Changing an antibody against a cubilin CUB domain

The target was a CUB domain of human cubilin.

Target sequence: GNDNIVGTHGKVASPFWPENYPHNSNYQWTVNVNASHVVHGRILEMDIEEIQNCYYDKLRIYDGPSIHARLIGAYCGTQTESFSSTGNSLTFHFYSDSSISGKGFLLEWFAV

Starting antibody Fv, numbered sequentially along each chain: VH: QVQLVQSGAEVKKPGSSVKVSCKASGYTSYFAQVHWVRQAPGQGLEWIGWIEPDEKTTEYNEKFKGKATITADESTNTAYMELSSLRSEDTAVYYCARRYENHEDRYWGQGTLVTVSS VL: DIQMTQSPSTLSASVGDRVTITCRSSQSIKLSRLKDRLEWYQQKPGKAPKLLIYKTSNLQSGVPARFSGSGSGTEFTLTISSLQPDDFATYYCFQDLPINLTFGQGTKVEVK

The two are predicted to dock like this:
């Protein structure tokens, strides 16, 4: 699925959070804030299948309104990270291809 | 709908290099890896390596480390494979393959024949 | 170093025959956190390979129901229940695990 999110703050989580995420996930969330602000975010919790550079499952974070924007990073395992956009949008992309899943992720974001 | 188009056939001398391109066209939202595979005349398929285009993360078959260099340009939705120090044994058809949106699909390019002869 | 060995290397068959091709791993590749990620491809002369089966037993969209896959651990099977004229081709197994991305050597199915 693809979700467009507007506001000043909020949370994004993997499907079925806090239950295990589904196999064959392909979900995108684009956060849009006021044009005079940027988006700052933080991964609060992560439990995503980790094998060889996140080969199967990952959360990707993009600096802009789509997955065609600059990649900030790709994450799996139990990582916690902070990140910021350079403009007024961020895009999160969650992809899973493994038969083993975990709890997924929970992150928060806010306009700054 | 999705199509992978590779660059044309090449004839090269031993010791030279070649760079094969693989451009995706059609709808593109996400795909996991681009793989490169070769097939020498009359032989089976042999995996060379893969790249995650957004991340620029690569892994290579040990046999091809130092021989192949895989890169990607996401702005043009194109992956590349460069082969260096070509020898006659490198004569083969080289394929790219990508996993597209629905996880289960693996799309293949048409293949690029590289011929290495003096 | 894990090898994938197909048998037979060449198979002569007639239209209507039941055809079975095996693919054997030199070591078990079924890890506790990973399902078997074995794929089967069909290749005709001058053409790129075509995916038939993914994740050991899942039939790719558009592939005729006469094709099926099975197996686990070290032994995997592609079966064609009733061979058709279009099925004379070379078949490859491929292990889609990051620790062993490897093709089998191929099985040519030819007219008897």
């Amino acid at each position: 699925g693809n979700d467009n999110i507007v506001g000043t703050h909020g949370k994004v989580a993997s499907p079925f959070w806090p239950e295990n995420y589904p196999h064959n996930s392909n979900y995108q969330w684009t956060v849009n804030v006021n044009a005079s602000h940027v988006v700052h975010g933080r991964i609060l919790e992560m439990d995503i299948e980790e094998i060889q550079n996140c080969y199967y499952d990952k959360l990707r974070i993009y600096d802009g309104p789509s997955i065609h924007a600059r990649l900030i990073g790709a994450y799996c395992g139990t990582q916690t990270e902070s990140f910021s956009s350079t403009g007024n949008s961020l895009t999160f992309h969650f992809y899973s291809d493994s038969s083993i899943s975990g709890k997924g992720f929970l992150l928060e974001w806010f306009a700054v | 709908q999705v199509q992978l188009v590779q660059s044309g056939a090449e004839v090269k001398k031993p010791g030279s290099s070649v760079k094969v391109s693989c451009k995706a066209s059609g709808y593109t939202s996400y795909f996991a890896q681009v793989h490169w595979v070769r097939q020498a005349p009359g032989q089976g398929l042999e995996w060379i390596g893969w790249i995650e285009p957004d991340e620029k993360t690569t892994e290579y078959n040990e046999k091809f480390k130092g021989k192949a260099t895989i890169t990607a340009d996401e702005s043009t939705n194109t992956a590349y494979m460069e082969l260096s120090s070509l020898r006659s044994e490198d004569t083969a058809v080289y394929y790219c393959a990508r996993r597209y949106e629905n996880h289960e699909d693996r799309y293949w390019g048409q293949g690029t024949l590289v011929t290495v002869s003096s | 170093d894990i090898q994938m060995t197909q048998s037979p290397s060449t198979l002569s068959a007639s239209v209507g025959d039941r055809v079975t091709i095996t693919c054997r791993s030199s070591q078990s590749i079924k890890l506790s956190r990973l399902k078997d990620r074995l794929e089967w491809y069909q290749q005709k002369p001058g053409k790129a390979p075509k995916l038939l089966i993914y994740k050991t037993s899942n039939l790719q969209s558009g592939v005729p129901a006469r094709f099926s896959g099975s197996g686990s651990g070290t032994e995997f099977t592609l079966t064609i229940s009733s061979l058709q004229p279009d099925d004379f081709a070379t078949y490859y197994c491929f292990q889609d695990l990051p620790i062993n991305l490897t093709f089998g050597q191929g099985t040519k199915v030819e007219v008897k």

All structures and binding effects described here were computed, not measured.

The first mutant changed H:serine 29 to leucine, H:phenylalanine 31 to asparagine and H:glutamate 104 to aspartate (H: and L: mark the antibody's heavy and light chains; unprefixed residues are the target's). Versus the starting design, it was predicted to be the weaker binder. The original residues had only grazed Ile67, Arg60 and Asn24, respectively. The mutant could not be placed reliably on the target, so its contacts offered no explanation. The start remained the template, the best design so far.

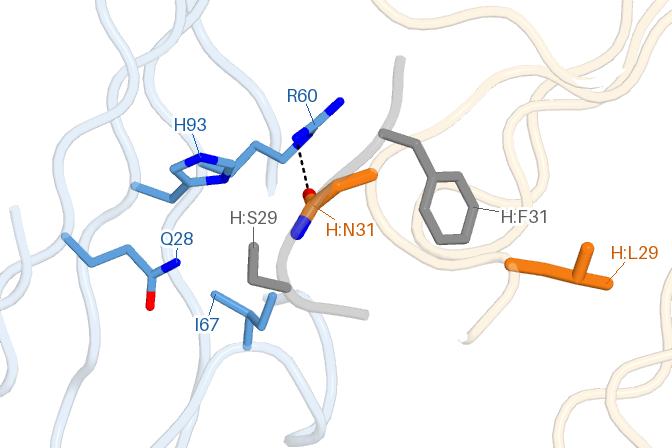
The swaps to H:Leu29 and H:Asn31 near Gln28, Arg60, Ile67 and His93, with old side chains gray, new ones orange and target residues blue. Dashes in these pictures mark polar contacts in a single prediction; the text counts only contacts that most of the models share.

Once H:tyrosine 100 to glutamate was introduced in CDR-H3, the modelled interaction strengthened. Neither side chain held a steady target contact, but the antibody shifted. H:Tyr30 left Arg60 and His93 to lie against His68 and hydrogen-bond to the Ile67 backbone, while H:Phe31 settled against Arg60. The benefit was presumably indirect, and this mutant became the template.

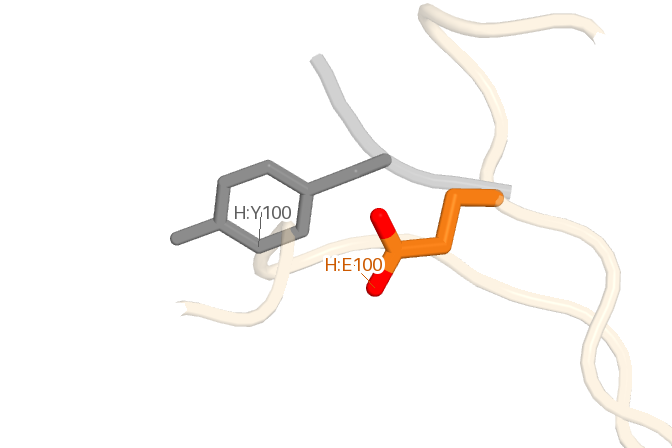
The swap to H:Glu100, with no target residue close enough to draw.

The complex bearing H:glutamate 59 to aspartate, L:threonine 56 to serine and L:isoleucine 99 to proline was predicted to be far tighter than the template's. In CDR-H2, the shorter H:Asp59 kept the hydrogen bonds to Gln52 and Asn53. L:Ser56 made no stable contact and L:Pro99 only brushed Gln52, like their predecessors. Elsewhere, H:His35 came to rest on Tyr55, H:Trp50 on Asn53, and H:Tyr30 hydrogen-bonded to His68. The loops may have seated better, though no single swap could be credited. All three were carried forward.

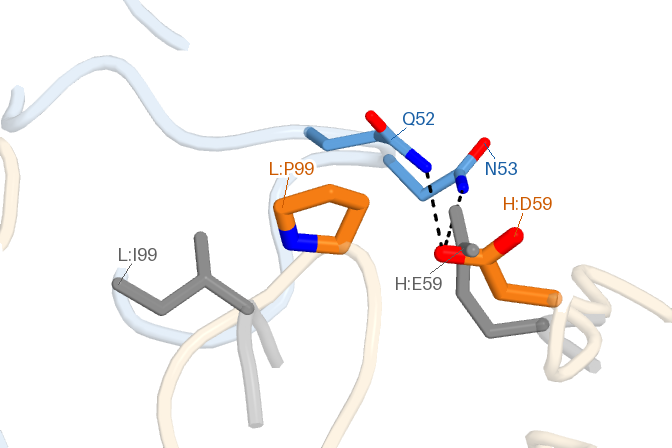
The swaps to H:Asp59 and L:Pro99 beside Gln52 and Asn53.

The combined effect of H:tyrosine 30 to phenylalanine, H:asparagine 102 to isoleucine and L:arginine 33 to histidine was a large reduction in predicted binding. Lacking a hydroxyl, H:Phe30 still lay against Ile67 and His68 but hydrogen-bonded to neither. H:Ile102 lost the asparagine's hydrogen bond to Asn26 and its packing on Tyr95, and the shorter L:His33 no longer reached Ile100. Any of these losses could have mattered.

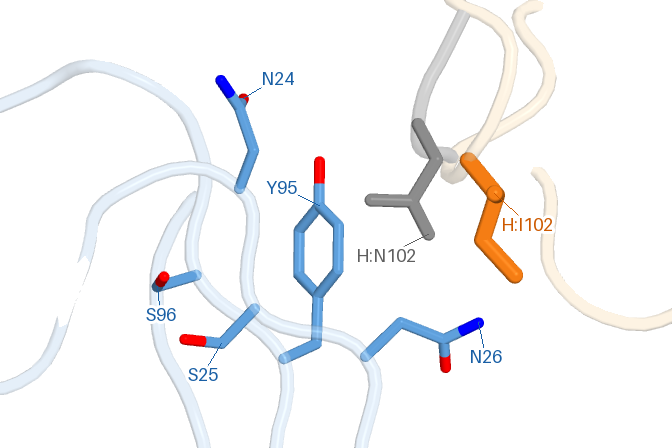
The swap to H:Ile102 near Asn24, Ser25, Asn26, Tyr95 and Ser96.

Engineered into the template, H:glutamate 101 to tryptophan greatly loosened modelled binding. This CDR-H3 glutamate had formed a salt bridge with Arg60 and rested on Tyr95. Tryptophan spread across Asn24, Asn26 and Tyr95, but gave up the charge pairing, and neighbouring H:Asn102 lost its hydrogen bond to Asn26. Extra surface contact apparently could not replace those polar interactions.

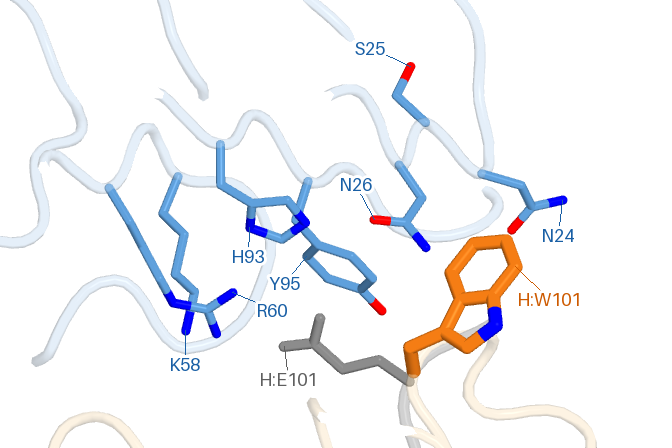
The swap to H:Trp101, with Asn24, Asn26, Arg60 and Tyr95 among the surrounding residues.

Versus the template, the H:glutamate 101 to lysine mutant was also predicted to bind far more weakly. Lysine hardly reached Tyr95 and brought positive charge toward Lys58 and Arg60. Both replacements had removed the salt bridge to Arg60, suggesting that the acid was what counted here.

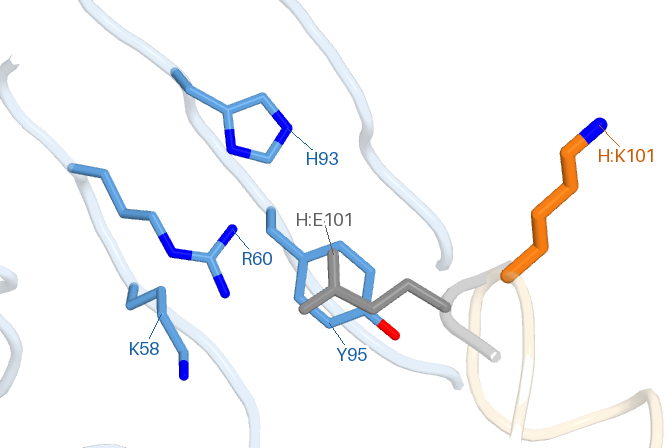
The swap to H:Lys101 near Lys58, Arg60, His93 and Tyr95.

With H:phenylalanine 31 to histidine, H:glutamate 55 to aspartate and H:aspartate 59 to glutamate, the computed interaction weakened sharply. H:His31 kept the ring's packing and added hydrogen bonds to Arg60 and Tyr62. However, H:Asp55 lost the salt bridges to Lys58 and Arg60, probably for lack of reach, and H:Glu59 bonded to Gln52 but not Asn53. H:Tyr30 also lost its hydrogen bonds. New bonds at one position did not ensure a better interface overall.

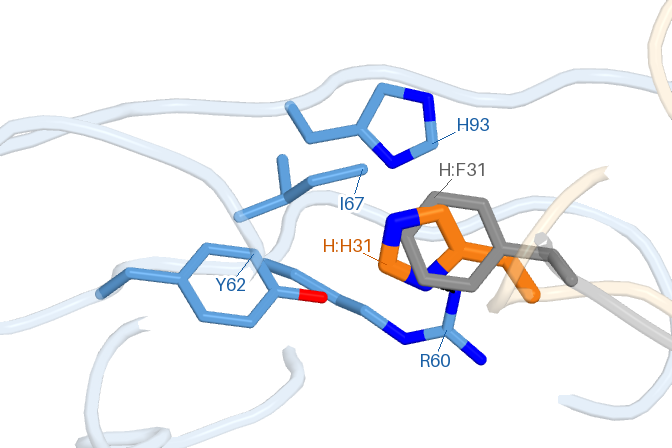
The swap to H:His31 among Arg60, Tyr62, Ile67 and His93.

The complex bearing L:aspartate 96 to tyrosine was expected to be much looser. This CDR-L3 aspartate had nestled against Tyr55 and hydrogen-bonded to it. Tyrosine retained only the backbone hydrogen bond to Tyr56, and H:His35 also lost contact with Tyr55. A small acceptor seemed to fit beside that target ring better than another bulky ring did.

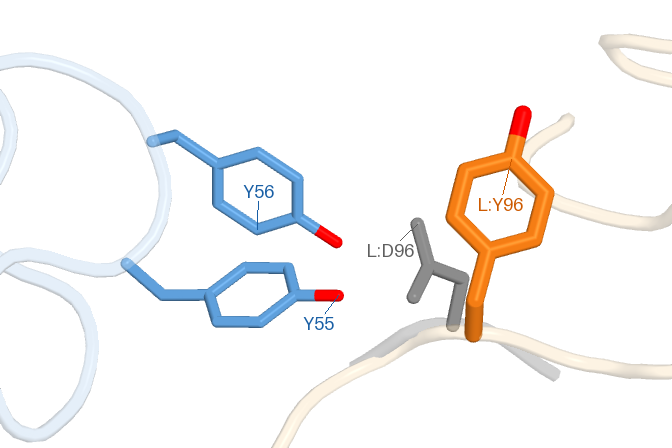
The swap to L:Tyr96 beside Tyr55 and Tyr56.

The predicted effect of L:aspartate 36 to threonine was roughly neutral. Both residues leaned on Ser99 from CDR-L1, so the negative charge appeared dispensable. The template stayed unchanged.

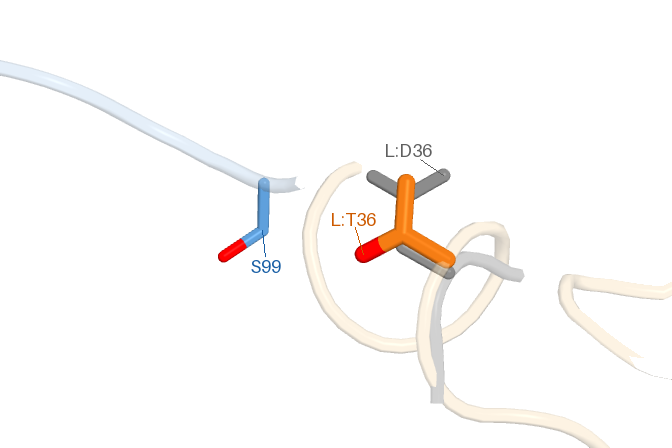
The swap to L:Thr36 beside Ser99.

Placed in CDR-H1, H:phenylalanine 31 to methionine loosened predicted binding considerably. The ring had lain against Arg60, Ile67 and His93, whereas methionine found no lasting contact, and H:Tyr30 lost its bond to the Ile67 backbone. A flexible hydrophobic chain seemed a poor substitute for a flat, rigid ring.

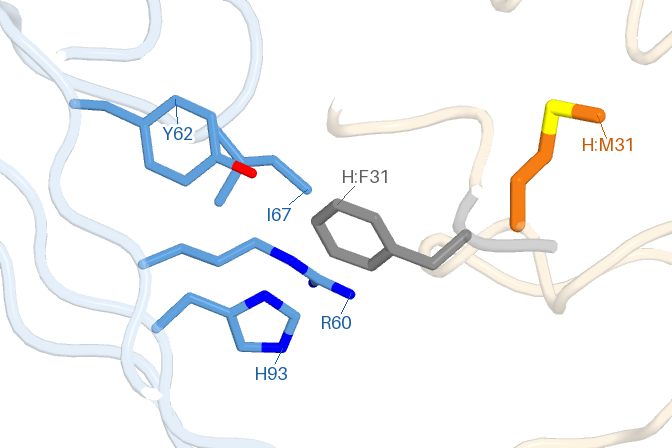
The swap to H:Met31 near Arg60, Tyr62, Ile67 and His93.

The mutant combining H:glutamine 33 to tyrosine, H:glutamate 52 to threonine and H:aspartate 59 to asparagine was a much weaker binder in the model. H:Tyr33 preserved the contacts with Tyr55 and added a hydrogen bond to Lys58. H:Thr52 lost a marginal contact with Arg60, and H:Asn59 no longer hydrogen-bonded to Gln52 or Asn53. Removing acids may have hurt, but the swaps could not be separated.

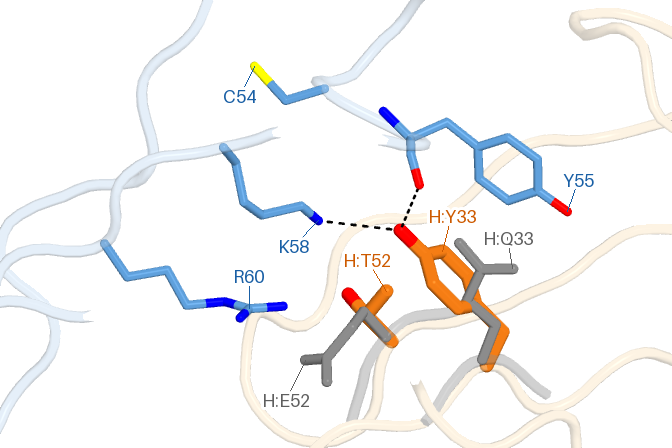
The swaps to H:Tyr33 and H:Thr52 near Cys54, Tyr55, Lys58 and Arg60.

Once L:aspartate 36 to glutamate was introduced, the modelled interaction persisted essentially unaltered. The longer acid rested on Ser99 as before. Like threonine, it suggested a tolerant position, and it was not adopted.

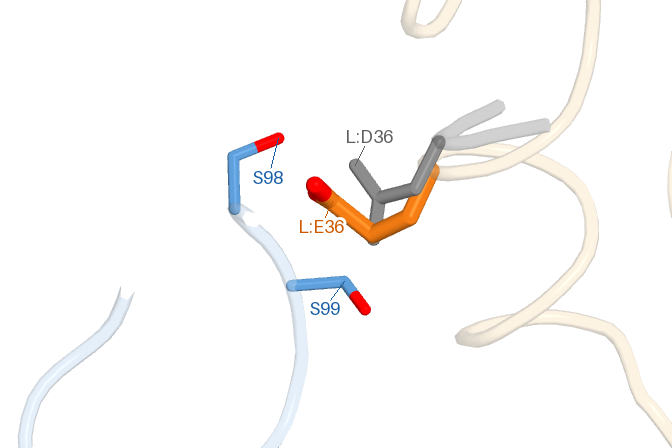
The swap to L:Glu36 near Ser98 and Ser99.

The complex bearing L:leucine 97 to isoleucine was predicted to be tighter. Isoleucine actually made less contact with Tyr56 than leucine had, but H:Gln33 gained a hydrogen bond to Tyr55, and L:Lys55 to Ser98. Branching nearer the backbone may have adjusted CDR-L3, though the local contacts did not explain the gain. This mutant became the template.

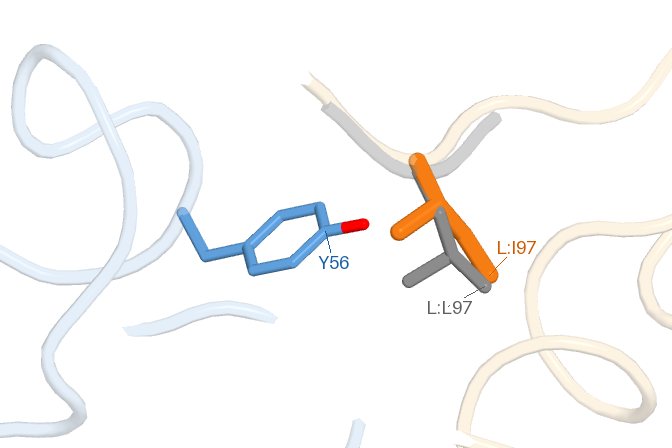
The swap to L:Ile97 beside Tyr56.

Judged against this new template, H:glutamate 52 to glutamine reduced predicted binding. The glutamate had only skimmed Arg60, and glutamine skimmed both Lys58 and Arg60. H:Asp54 gained a salt bridge to Arg60 but lost its bond to Tyr62, while H:Glu101 lost its bridge to Arg60. Since the swap preserved size and removed charge, an acid near this basic patch probably helped even without close contact.

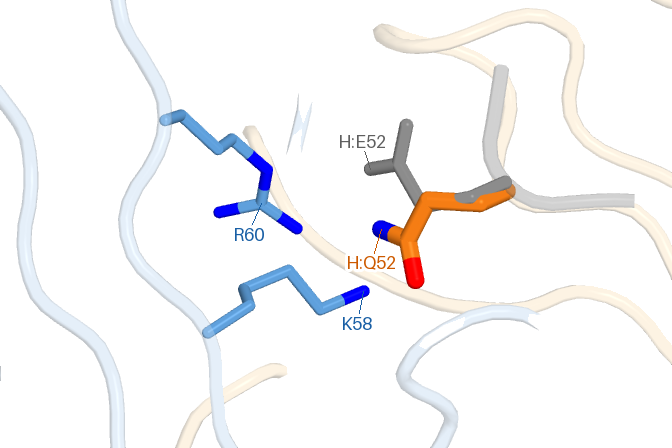
The swap to H:Gln52 near Lys58 and Arg60.

Together, H:aspartate 59 to threonine, L:proline 99 to leucine and L:leucine 101 to phenylalanine greatly loosened computed binding. H:Thr59 traded a hydrogen bond to Gln52 for one to Asn53, L:Leu99 pressed on Gln52, and L:Phe101 on Tyr55. Meanwhile H:His35 came away from Tyr55, H:Trp50 from Asn53 and L:Arg33 from Tyr56. The added bulk may have displaced existing contacts, though no swap was isolated.

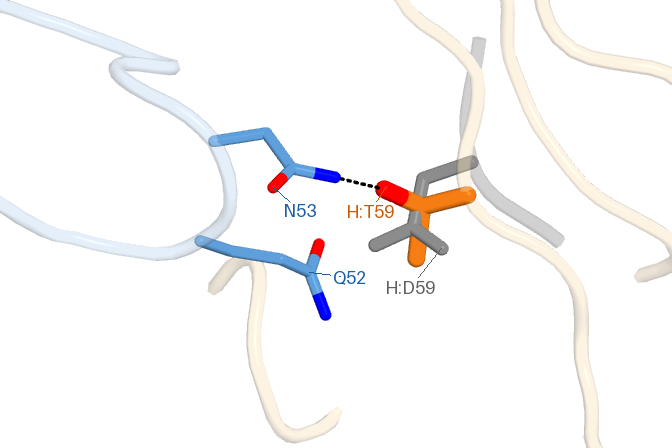
The swap to H:Thr59 beside Gln52 and Asn53.

Versus the template, the H:phenylalanine 31 to aspartate mutant was predicted to be far weaker. The ring's packing against Arg60, Tyr62, Ile67 and His93 gave way to glancing contacts, and no salt bridge formed from the new acid. Despite the nearby arginine, this position seemed to need a broad face more than a charge.

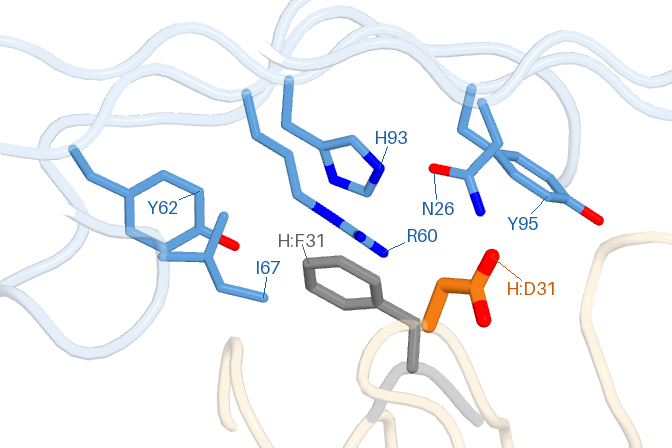
The swap to H:Asp31 near Asn26, Arg60, Tyr62, Ile67, His93 and Tyr95.

With H:phenylalanine 31 to isoleucine, the modelled interaction weakened, though less severely. Isoleucine held on to Arg60 and Ile67 but missed Tyr62 and His93, and H:Tyr30 again lost its bond to the Ile67 backbone. A compact hydrophobic group apparently did only part of the ring's job.

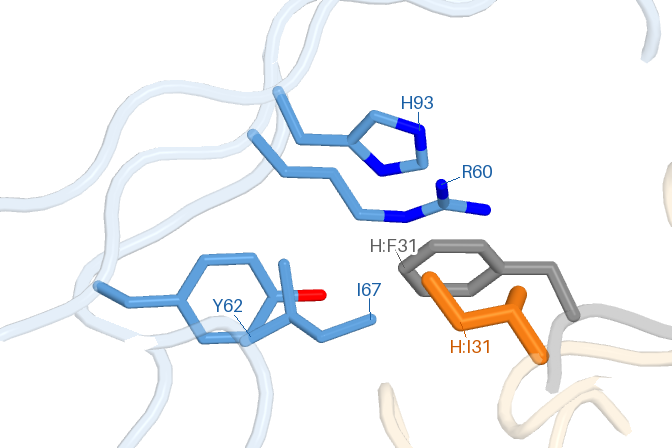
The swap to H:Ile31 among Arg60, Tyr62, Ile67 and His93.

The best design overall carried H:Asp59, H:Glu100, L:Ser56, L:Ile97 and L:Pro99. It was predicted to bind far better than the start, with a confidently modelled interface.

Its sequence: VH: QVQLVQSGAEVKKPGSSVKVSCKASGYTSYFAQVHWVRQAPGQGLEWIGWIEPDEKTTDYNEKFKGKATITADESTNTAYMELSSLRSEDTAVYYCARREENHEDRYWGQGTLVTVSS VL: DIQMTQSPSTLSASVGDRVTITCRSSQSIKLSRLKDRLEWYQQKPGKAPKLLIYKSSNLQSGVPARFSGSGSGTEFTLTISSLQPDDFATYYCFQDIPPNLTFGQGTKVEVK

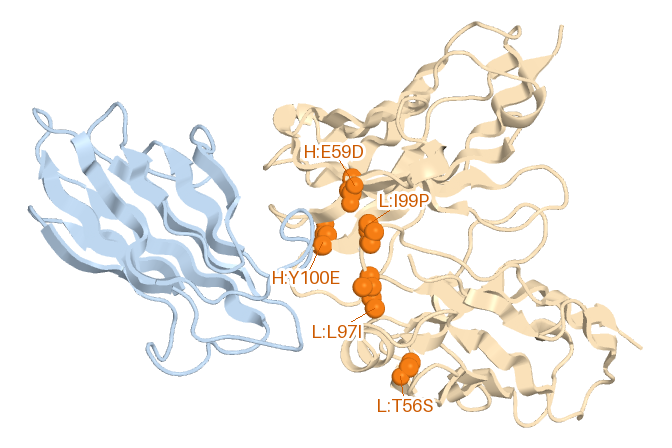
The whole final complex, with the target pale blue, the antibody pale orange and the changed side chains as orange spheres.

The predictions favored acids around the target's Lys58 and Arg60: glutamates at H:55 and H:101 for salt bridges, with H:Glu52 nearby. They favored phenylalanine at H:31 across Arg60, Tyr62, Ile67 and His93. The best design also placed H:Tyr30 against Ile67 and His68 and H:Asp59 at Gln52, although those positions were only varied alongside others.

Around Tyr55 and Tyr56, the predictions favored the small acceptor L:Asp96 with isoleucine beside it, in an interface supported by H:Gln33, H:His35, H:Trp50 and L:Pro98. L:Arg33 and L:Arg37 supplied positive charge opposite Asp97, with L:Arg33 also reaching Glu49, while L:36 tolerated each polar residue tried. What the predictions disfavored was removing acids near Arg60, replacing the H:31 ring with a non-aromatic side chain, and crowding Tyr55. The gains came with little new contact from the swapped residues themselves, apparently by seating the existing contacts better.